# Substitutions in a minibinder against an Aquisalimonas ancillary SecYEG translocon subunit

The starting design was a 76-residue helical minibinder that sat with helices 1, 3 and 4 against an ancillary SecYEG translocon subunit from Aquisalimonas. Nothing was measured in a laboratory: all structures and outcomes were computed predictions.

Target sequence, possibly one domain of the protein: MSDEEQVEKLREWWQEHGRAVIAGIIIAVGGVIGWQQWGAYQDRQAEAASATYMQFVEARDTGADADTVVRRGQRVLDDFGSSTYAAMAGMQLATYQAQQDAADDAVDTLQWVIDNAADKPFRDLARLRLAQIHYGHDRLDDALAVLEDAEDGPYEGRYEELRGDIHAARGDREEARTAYRNALDADAVSGMRRTLIELKLNEMGGEASA

Starting design: GSHEELFEYYLREVAEKSAGDDPASEAFRADLAEAARRAKDIEAAIGVLVAALEALDDDDIELARKIIREYLEKIR

Structure prediction before any mutation:
Amino acid sequence: MSDEEQVEKLREWWQEHGRAVIAGIIIAVGGVIGWQQWGAYQDRQAEAASATYMQFVEARDTGADADTVVRRGQRVLDDFGSSTYAAMAGMQLATYQAQQDAADDAVDTLQWVIDNAADKPFRDLARLRLAQIHYGHDRLDDALAVLEDAEDGPYEGRYEELRGDIHAARGDREEARTAYRNALDADAVSGMRRTLIELKLNEMGGEASA
Amino acid sequence: GSHEELFEYYLREVAEKSAGDDPASEAFRADLAEAARRAKDIEAAIGVLVAALEALDDDDIELARKIIREYLEKIR
């Protein structure tokens, strides 16, 4: 094929496909720019969430007034609610609110974590803490209701122990014994916690397996 | 960045709270080391460390270990 024939064939190809080649280049360039901007946006959001979380922790740890601590904690939840930092902040804010005798606020914050946290460990922990707060305020039916919604996972032993405590407080000795035995049968219950549960079971007239 | 610093901080806190010579502490640290090695999403890893640290603060190393093992199953 002569050089003149090759040039003519290339020119014909370009006339037929040139618009598609240019469109493809524009799409590829736009795709690269879009991908780079999405990555930069994600990085900025992660840094903002961690920084906002650290401002909350700093206020708490340096003894800022309660309104400041609560406002900074709530900002993490409000501004970064889908992030792990919001779940972390919610757990710590609820603890802080409980320490400030604001139990109803702690309940609301823990419910937010249950409803919004993407991270299962924080949902599991929030359910335990919420049920513990209800139990500590003699809201026994509310404590049981929280535990009825529990997901399968590593907290089964802790939930069964708390069910036992709730039933014991209600005077439901048979139900308390059953719950404590279920807690003792849960995988990996050992050490001081096992001993404590065995003592509680014995108080209900039960007998520990070991 | 700041979330890498938080990861290192919480990893150190968890490792220190599980430094005992007993078999449960040794088993936990083995699982912790594997989780740290396999973690790719730093934010999710920080969350798992904080949850495990809460269990260790309750003196419940077996719960802490189950939390780490659940995470390892999730990131297969």

In binder helix 1, Leu6 and Tyr10 lay near target Tyr53. In helix 3, Ile46 and Val50 covered target Met88, while binder Glu54, Asp58 and the loop residue Asp60 faced target Arg129, Arg158 and Arg193. Helix 4 crossed target Pro154 and Tyr155. Each variant was made from, and compared with, the current lead, initially the starting design.

## 1. V50I/L63G

Binder Val50 in helix 3 had rested on target Met88 and Phe122, and binder Leu63 in helix 4 on target Pro154 and Tyr155. The variant ranked far worse and could not be placed reliably on the target. Glycine may have removed packing and loosened the helix, or isoleucine may have crowded its site; the effects were not separated.

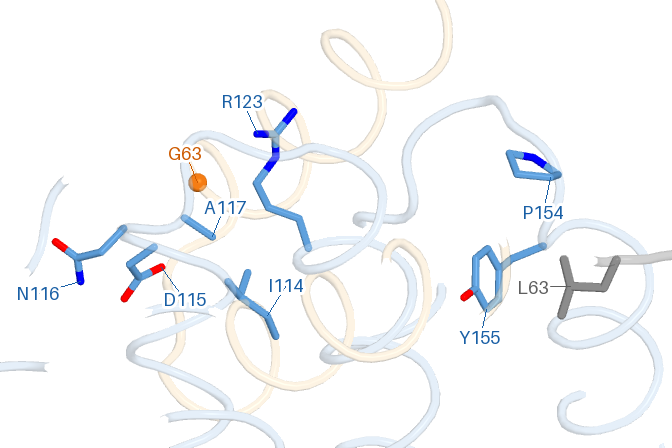
L63G overlaid on the earlier pose, with the old side chain gray, the new residue orange and target residues, including Pro154 and Tyr155, blue. In every panel, a dashed line is a polar contact in that particular model; a bond that most other predictions lack is treated as absent in the text.

## 2. E54R

Binder Glu54 in helix 3 had touched target Leu125 and formed a salt bridge with target Arg129. With this charge reversed, the design ranked far worse. No dependable binding geometry emerged, plausibly because a bulky cation repelled the arginine that glutamate had attracted.

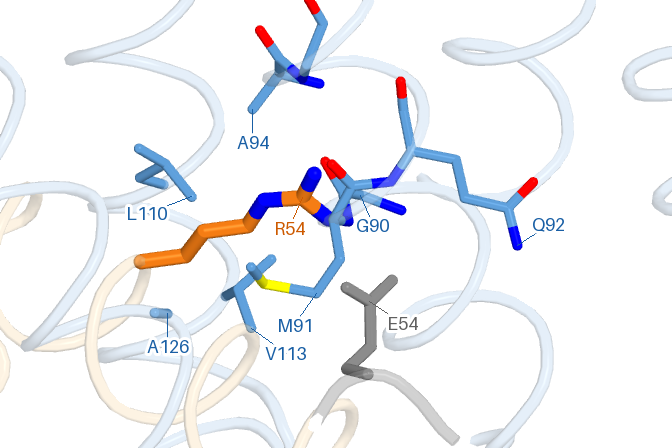
E54R overlaid on the earlier pose, near target Met91, Gln92 and Thr95.

## 3. D60S

From the loop between helices 3 and 4, binder Asp60 had formed salt bridges with target Arg158 and Arg193. The serine variant ranked far worse. Ser60 only grazed target Arg158, and binder Asp58 lost its backbone hydrogen bond to target Arg193. The loop's negative charge probably helped organize this arginine-rich site.

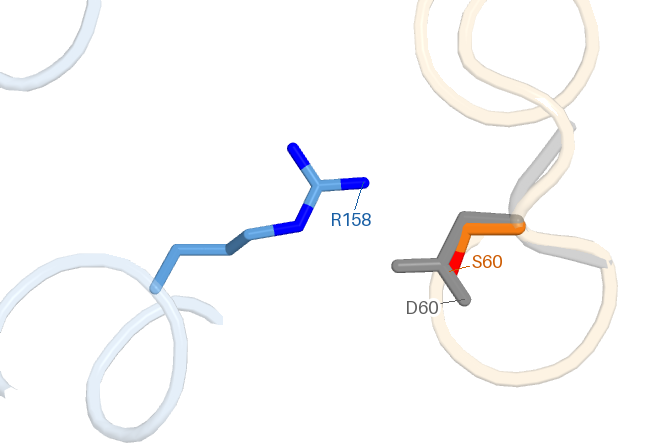
D60S beside target Arg158, with the old binder overlaid on the new pose.

## 4. L6Q/L63D

Binder Leu6 in helix 1 had nestled among target Tyr53, Met54 and Tyr85, while binder Leu63 covered target Pro154 and Tyr155. Together the substitutions ranked far worse, leaving the binder's placement uncertain. Burying polar groups against these largely nonpolar patches was probably costly, though either change could have been responsible.

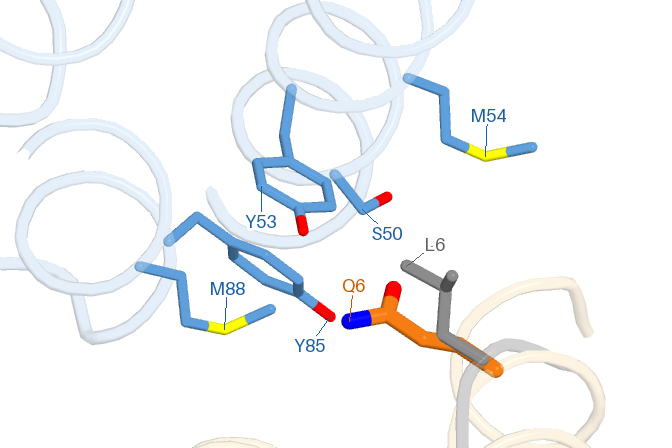
L6Q overlaid on the earlier pose, among target Tyr53, Met54 and Tyr85.

## 5. D60S/E62S

Serine replaced both binder Asp60, the partner of target Arg158 and Arg193, and binder Glu62 in helix 4, which had touched target Ala188. This variant ranked worse. Ser60 made no salt bridges, while Ser62 hydrogen-bonded to the backbone of target Ala188. Binder Asp58 gained a salt bridge to target Arg193 but lost its backbone bond there and its bridge to target Arg129. The drop was milder than with D60S alone, suggesting partial compensation by Ser62.

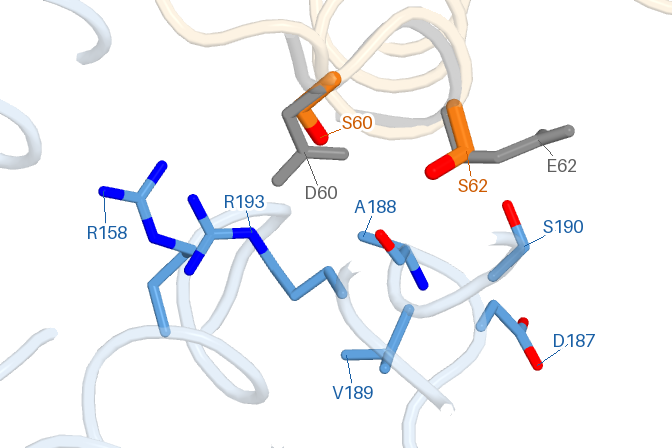
D60S/E62S with target Arg158, Ala188 and Arg193.

## 6. Y10T

In helix 1, binder Tyr10 had hydrogen-bonded to target Tyr53 and leaned on target Met88. Threonine ranked worse. It made no persistent target contact, and binder Ser2 lost a hydrogen bond to target Glu47 while binder Leu6 left target Met54. Tyrosine's reach apparently helped seat the helix.

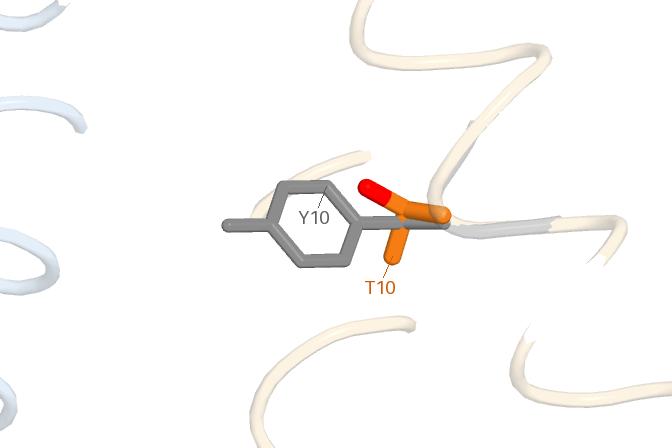
Y10T with the old binder overlaid on the new pose and no target residue near enough to draw.

## 7. D58A

Binder Asp58 in helix 3 had paired with target Arg129 and Arg158, its backbone hydrogen-bonding to target Arg193. The design ranked far worse with alanine, which held no stable contact. Binder Asp60 also lost its bridge to target Arg193, and binder Ser2 a hydrogen bond to target Glu47. The two aspartates seemed to work as a coupled network.

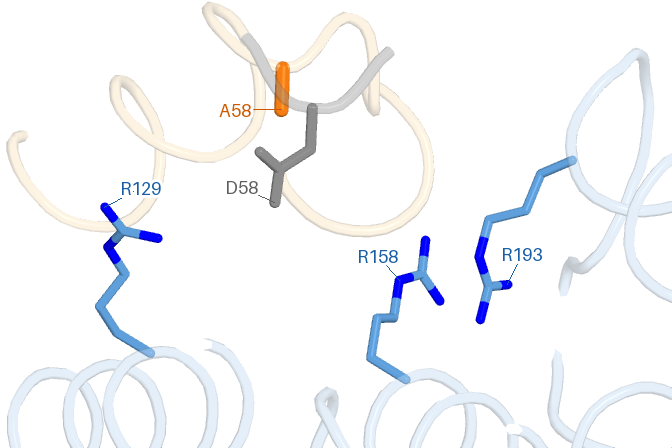
D58A facing target Arg129, Arg158 and Arg193.

## 8. D60E/K66Y

Binder Asp60 had bridged target Arg158 and Arg193, and binder Lys66 in helix 4 had hydrogen-bonded to the backbones of target Pro154 and Asp187. The pair ranked worse. The binder shifted, with Glu60 keeping only the Arg193 bridge and Tyr66 lying against target Pro154 and Ala188 without lysine's hydrogen bonds. Either loss could explain the decline, which came despite the conserved loop charge.

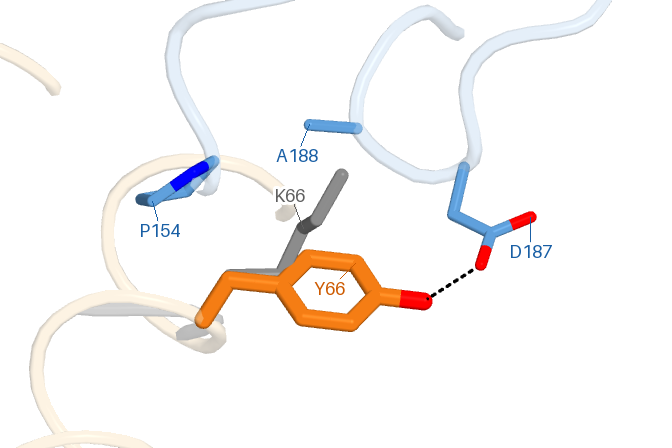
K66Y near target Pro154, Asp187 and Ala188, with the old binder overlaid on the new pose.

## 9. E43D

Binder Glu43 in helix 3 had contacted target Thr84 and Tyr85, hydrogen-bonding to the threonine's backbone. The shorter acid ranked better, and this variant became the current lead. Asp43 hydrogen-bonded to target Tyr85 instead, and binder Ala51 came against target Phe122. Removing a methylene may have let helix 3 settle closer.

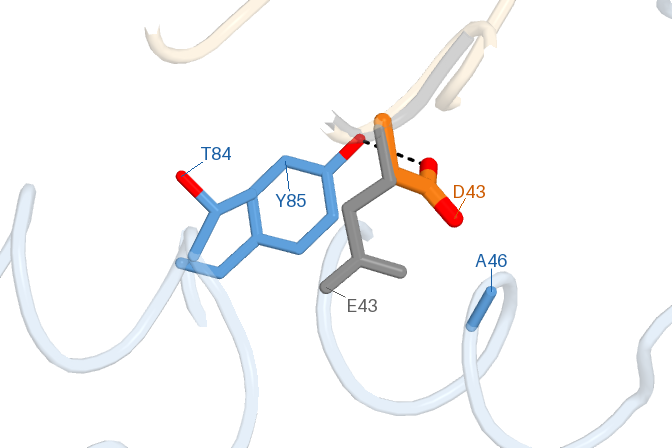
E43D beside target Thr84 and Tyr85, with the old binder overlaid on the new pose.

## 10. A44K

Binder Ala44 in helix 3 had made no lasting contact with the target. Lysine here ranked better and was carried forward with E43D. It reached target Thr84 with a hydrogen bond and target Asp119 with a salt bridge. Its length and charge probably recruited an acidic partner that alanine could not use.

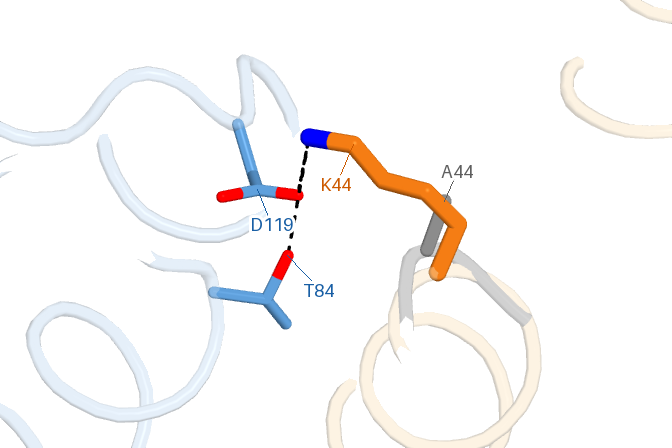
A44K with target Thr84 and Asp119.

## 11. S2T

In the current lead, binder Ser2 in helix 1 touched target Ser50 and Met54 and hydrogen-bonded to the former. Threonine ranked about the same and was not retained. It kept the packing without the hydrogen bond, and binder His3 lost bonds to the backbones of target Ala46 and Glu47. These polar contacts near the terminus appeared to matter little.

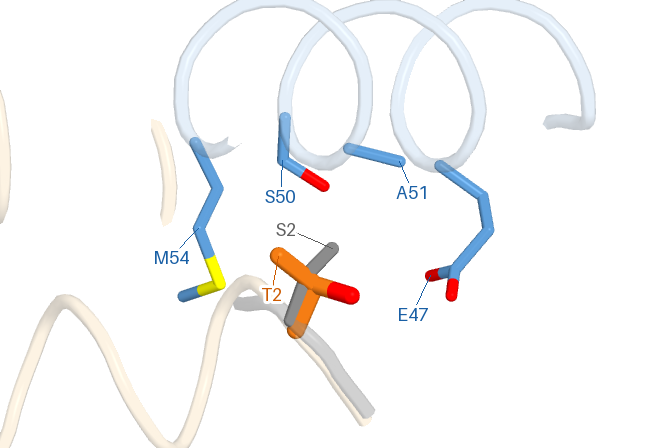
S2T near target Ser50 and Met54, with the old binder overlaid on the new pose.

## 12. E54M/I67P

Binder Glu54 had engaged target Leu125 and Arg129, and binder Ile67 in helix 4 had rested on target Tyr155. This combination ranked far worse. Met54 touched target Met91 but offered no salt bridge, Pro67 scarcely reached target Tyr155, and binder Glu70 lost target Lys120 and Pro154. Both the missing charge and proline's tendency to distort helices were plausible causes.

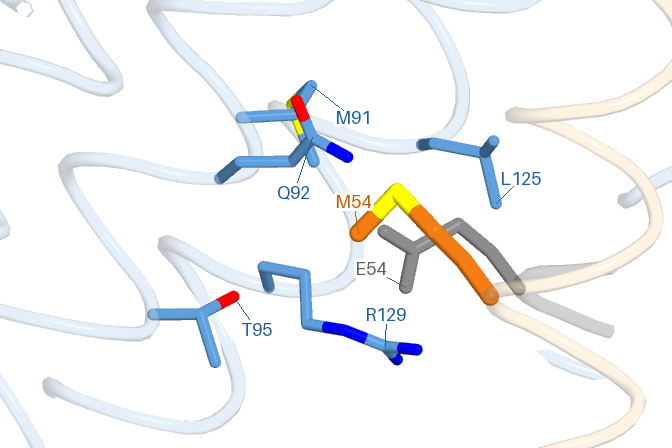
E54M among target Met91, Leu125 and Arg129.

## 13. D43Y

Binder Asp43 had packed against and hydrogen-bonded to target Tyr85. With tyrosine in its place, the design ranked far worse. The ring spread across target Ala46, Ser83, Thr84 and Tyr85, and Tyr43 bonded to the Thr84 backbone, but binder Ala51 lost target Phe122. Glutamate had also left that contact unmade, suggesting that larger residues at position 43 held helix 3 away.

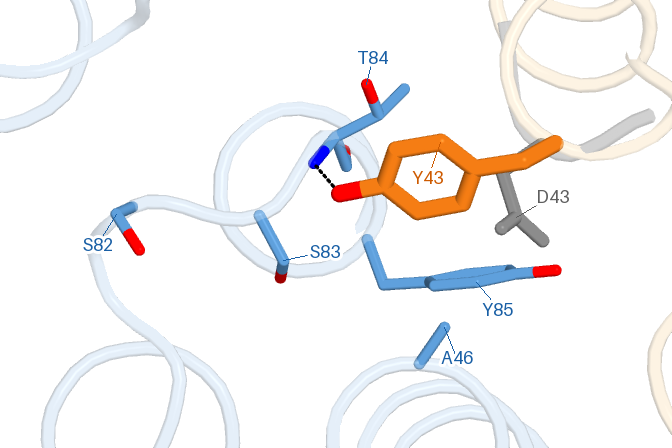
D43Y with target Ala46, Ser83, Thr84 and Tyr85.

## 14. E5L/L63W

Binder Glu5 in helix 1 had touched target Met54, and binder Leu63 had covered target Pro154 and Tyr155. The variant ranked far worse. Leu5 found no regular partner, whereas Trp63 contacted target Asp124, Leu125, Leu128, Tyr155 and Arg158. In the shifted complex, binder Leu6 lost target Tyr85 and binder Asp60 its bridge to target Arg158. The bulky indole may have displaced the binder, although it was not tested alone.

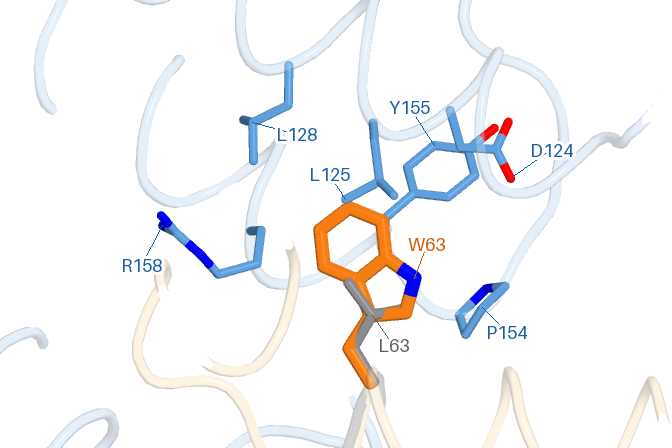
L63W near target Leu125, Tyr155 and Arg158, with the old binder overlaid on the new pose.

## 15. S2N/H3Q

In helix 1, binder Ser2 had contacted target Ser50 and Met54, and binder His3 had hydrogen-bonded to target Ala46, Glu47 and Ser50. The double substitution ranked better and became the current lead. Asn2 lay against target Ala51 and Met54, and Gln3 against target Ala46. Because hydrogen bonds and some neighboring packing were lost, the contacts did not explain the gain, and neither substitution could be credited alone.

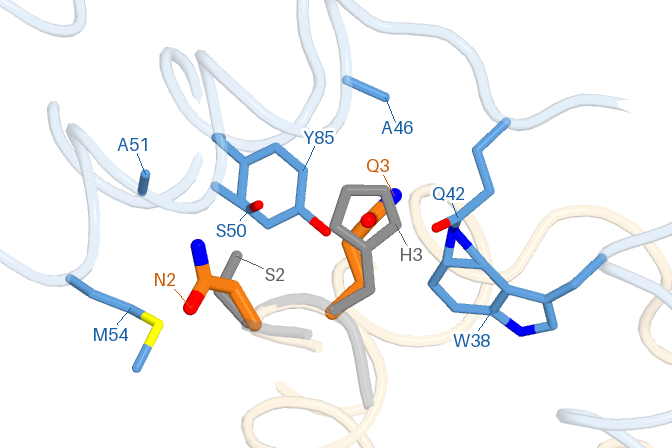
S2N/H3Q near target Ala46, Ala51 and Met54, with the old binder overlaid on the new pose.

## 16. G1S/E62A

The binder's terminal Gly1 had lacked a stable contact, while its Glu62 had touched target Ala188. The ranking was essentially unchanged, and neither substitution was kept. Ser1 remained unengaged, Ala62 only brushed target Ala188, and binder Lys66 gained a salt bridge with target Asp187. Both substituted positions seemed peripheral.

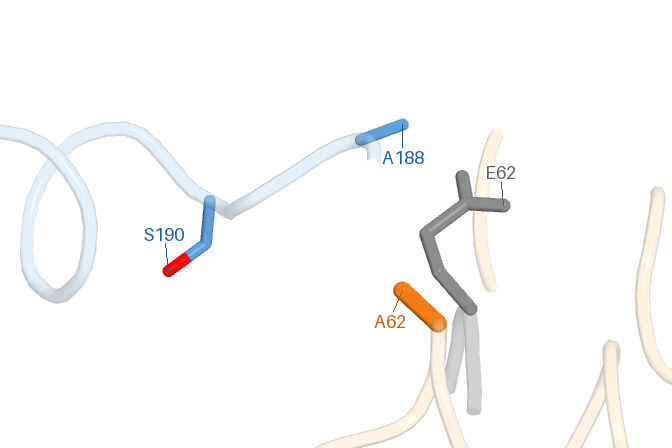
E62A beside target Ala188 and Ser190.

## 17. A51R

Binder Ala51 in helix 3 had sat against target Phe122. Arginine ranked far worse, and no trustworthy arrangement of the complex was obtained. A long, charged side chain probably could not fit where a methyl group had met the aromatic ring.

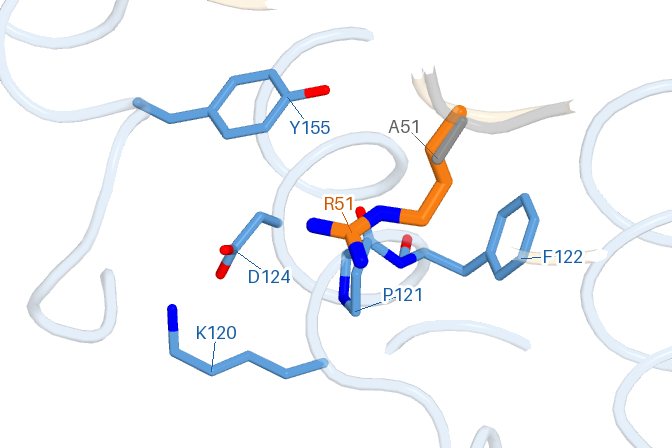
A51R overlaid on the earlier pose, near target Lys120, Pro121 and Phe122.

## The final design and the target's preferences

The best design was variant 15, carrying S2N/H3Q/E43D/A44K. It ranked far better than the starting design, and its interface was predicted with confidence. Binder Phe7, Leu11 and Arg29 also touched target Gly30, Ile26 and Ile22, respectively, although these positions were never varied.

Final sequence: GNQEELFEYYLREVAEKSAGDDPASEAFRADLAEAARRAKDIDKAIGVLVAALEALDDDDIELARKIIREYLEKIR

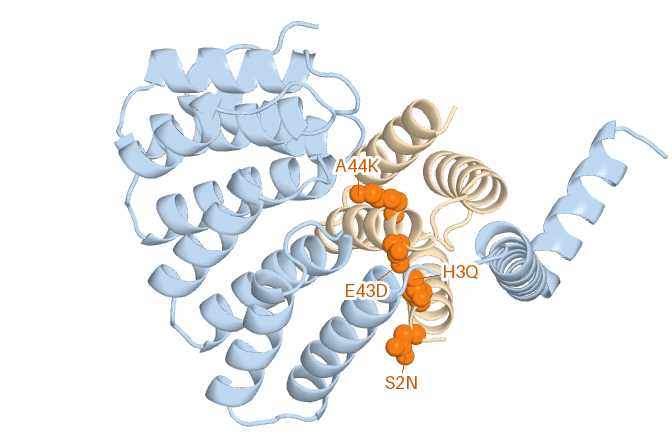
The final complex, with the target pale blue, the binder pale orange and side chains differing from the start as orange spheres.

The predictions favored acidic binder residues opposite target Arg129, Arg158 and Arg193: glutamate at 54 and aspartates at 58 and 60, each supported by a single substitution. Along helix 3, they favored a short acid at 43 for target Tyr85, lysine at 44 for target Asp119, and a small residue at 51 against target Phe122. In helix 1, they preferred tyrosine to threonine at 10 and, for unclear reasons, the Asn2/Gln3 pair.

They also favored keeping the binder's aliphatic Leu6, Val50, Leu63 and Ile67 and its hydrogen-bonding Lys66, though this evidence came only from paired substitutions. Binder positions 1 and 62 appeared tolerant. For predicted binding, the changes to avoid were removing or reversing the acidic charges, adding bulk at 43 or 51, and probably placing glycine or proline in helix 4 or polar or oversized residues on the nonpolar patches. Touching more of the target did not by itself make a design rank better.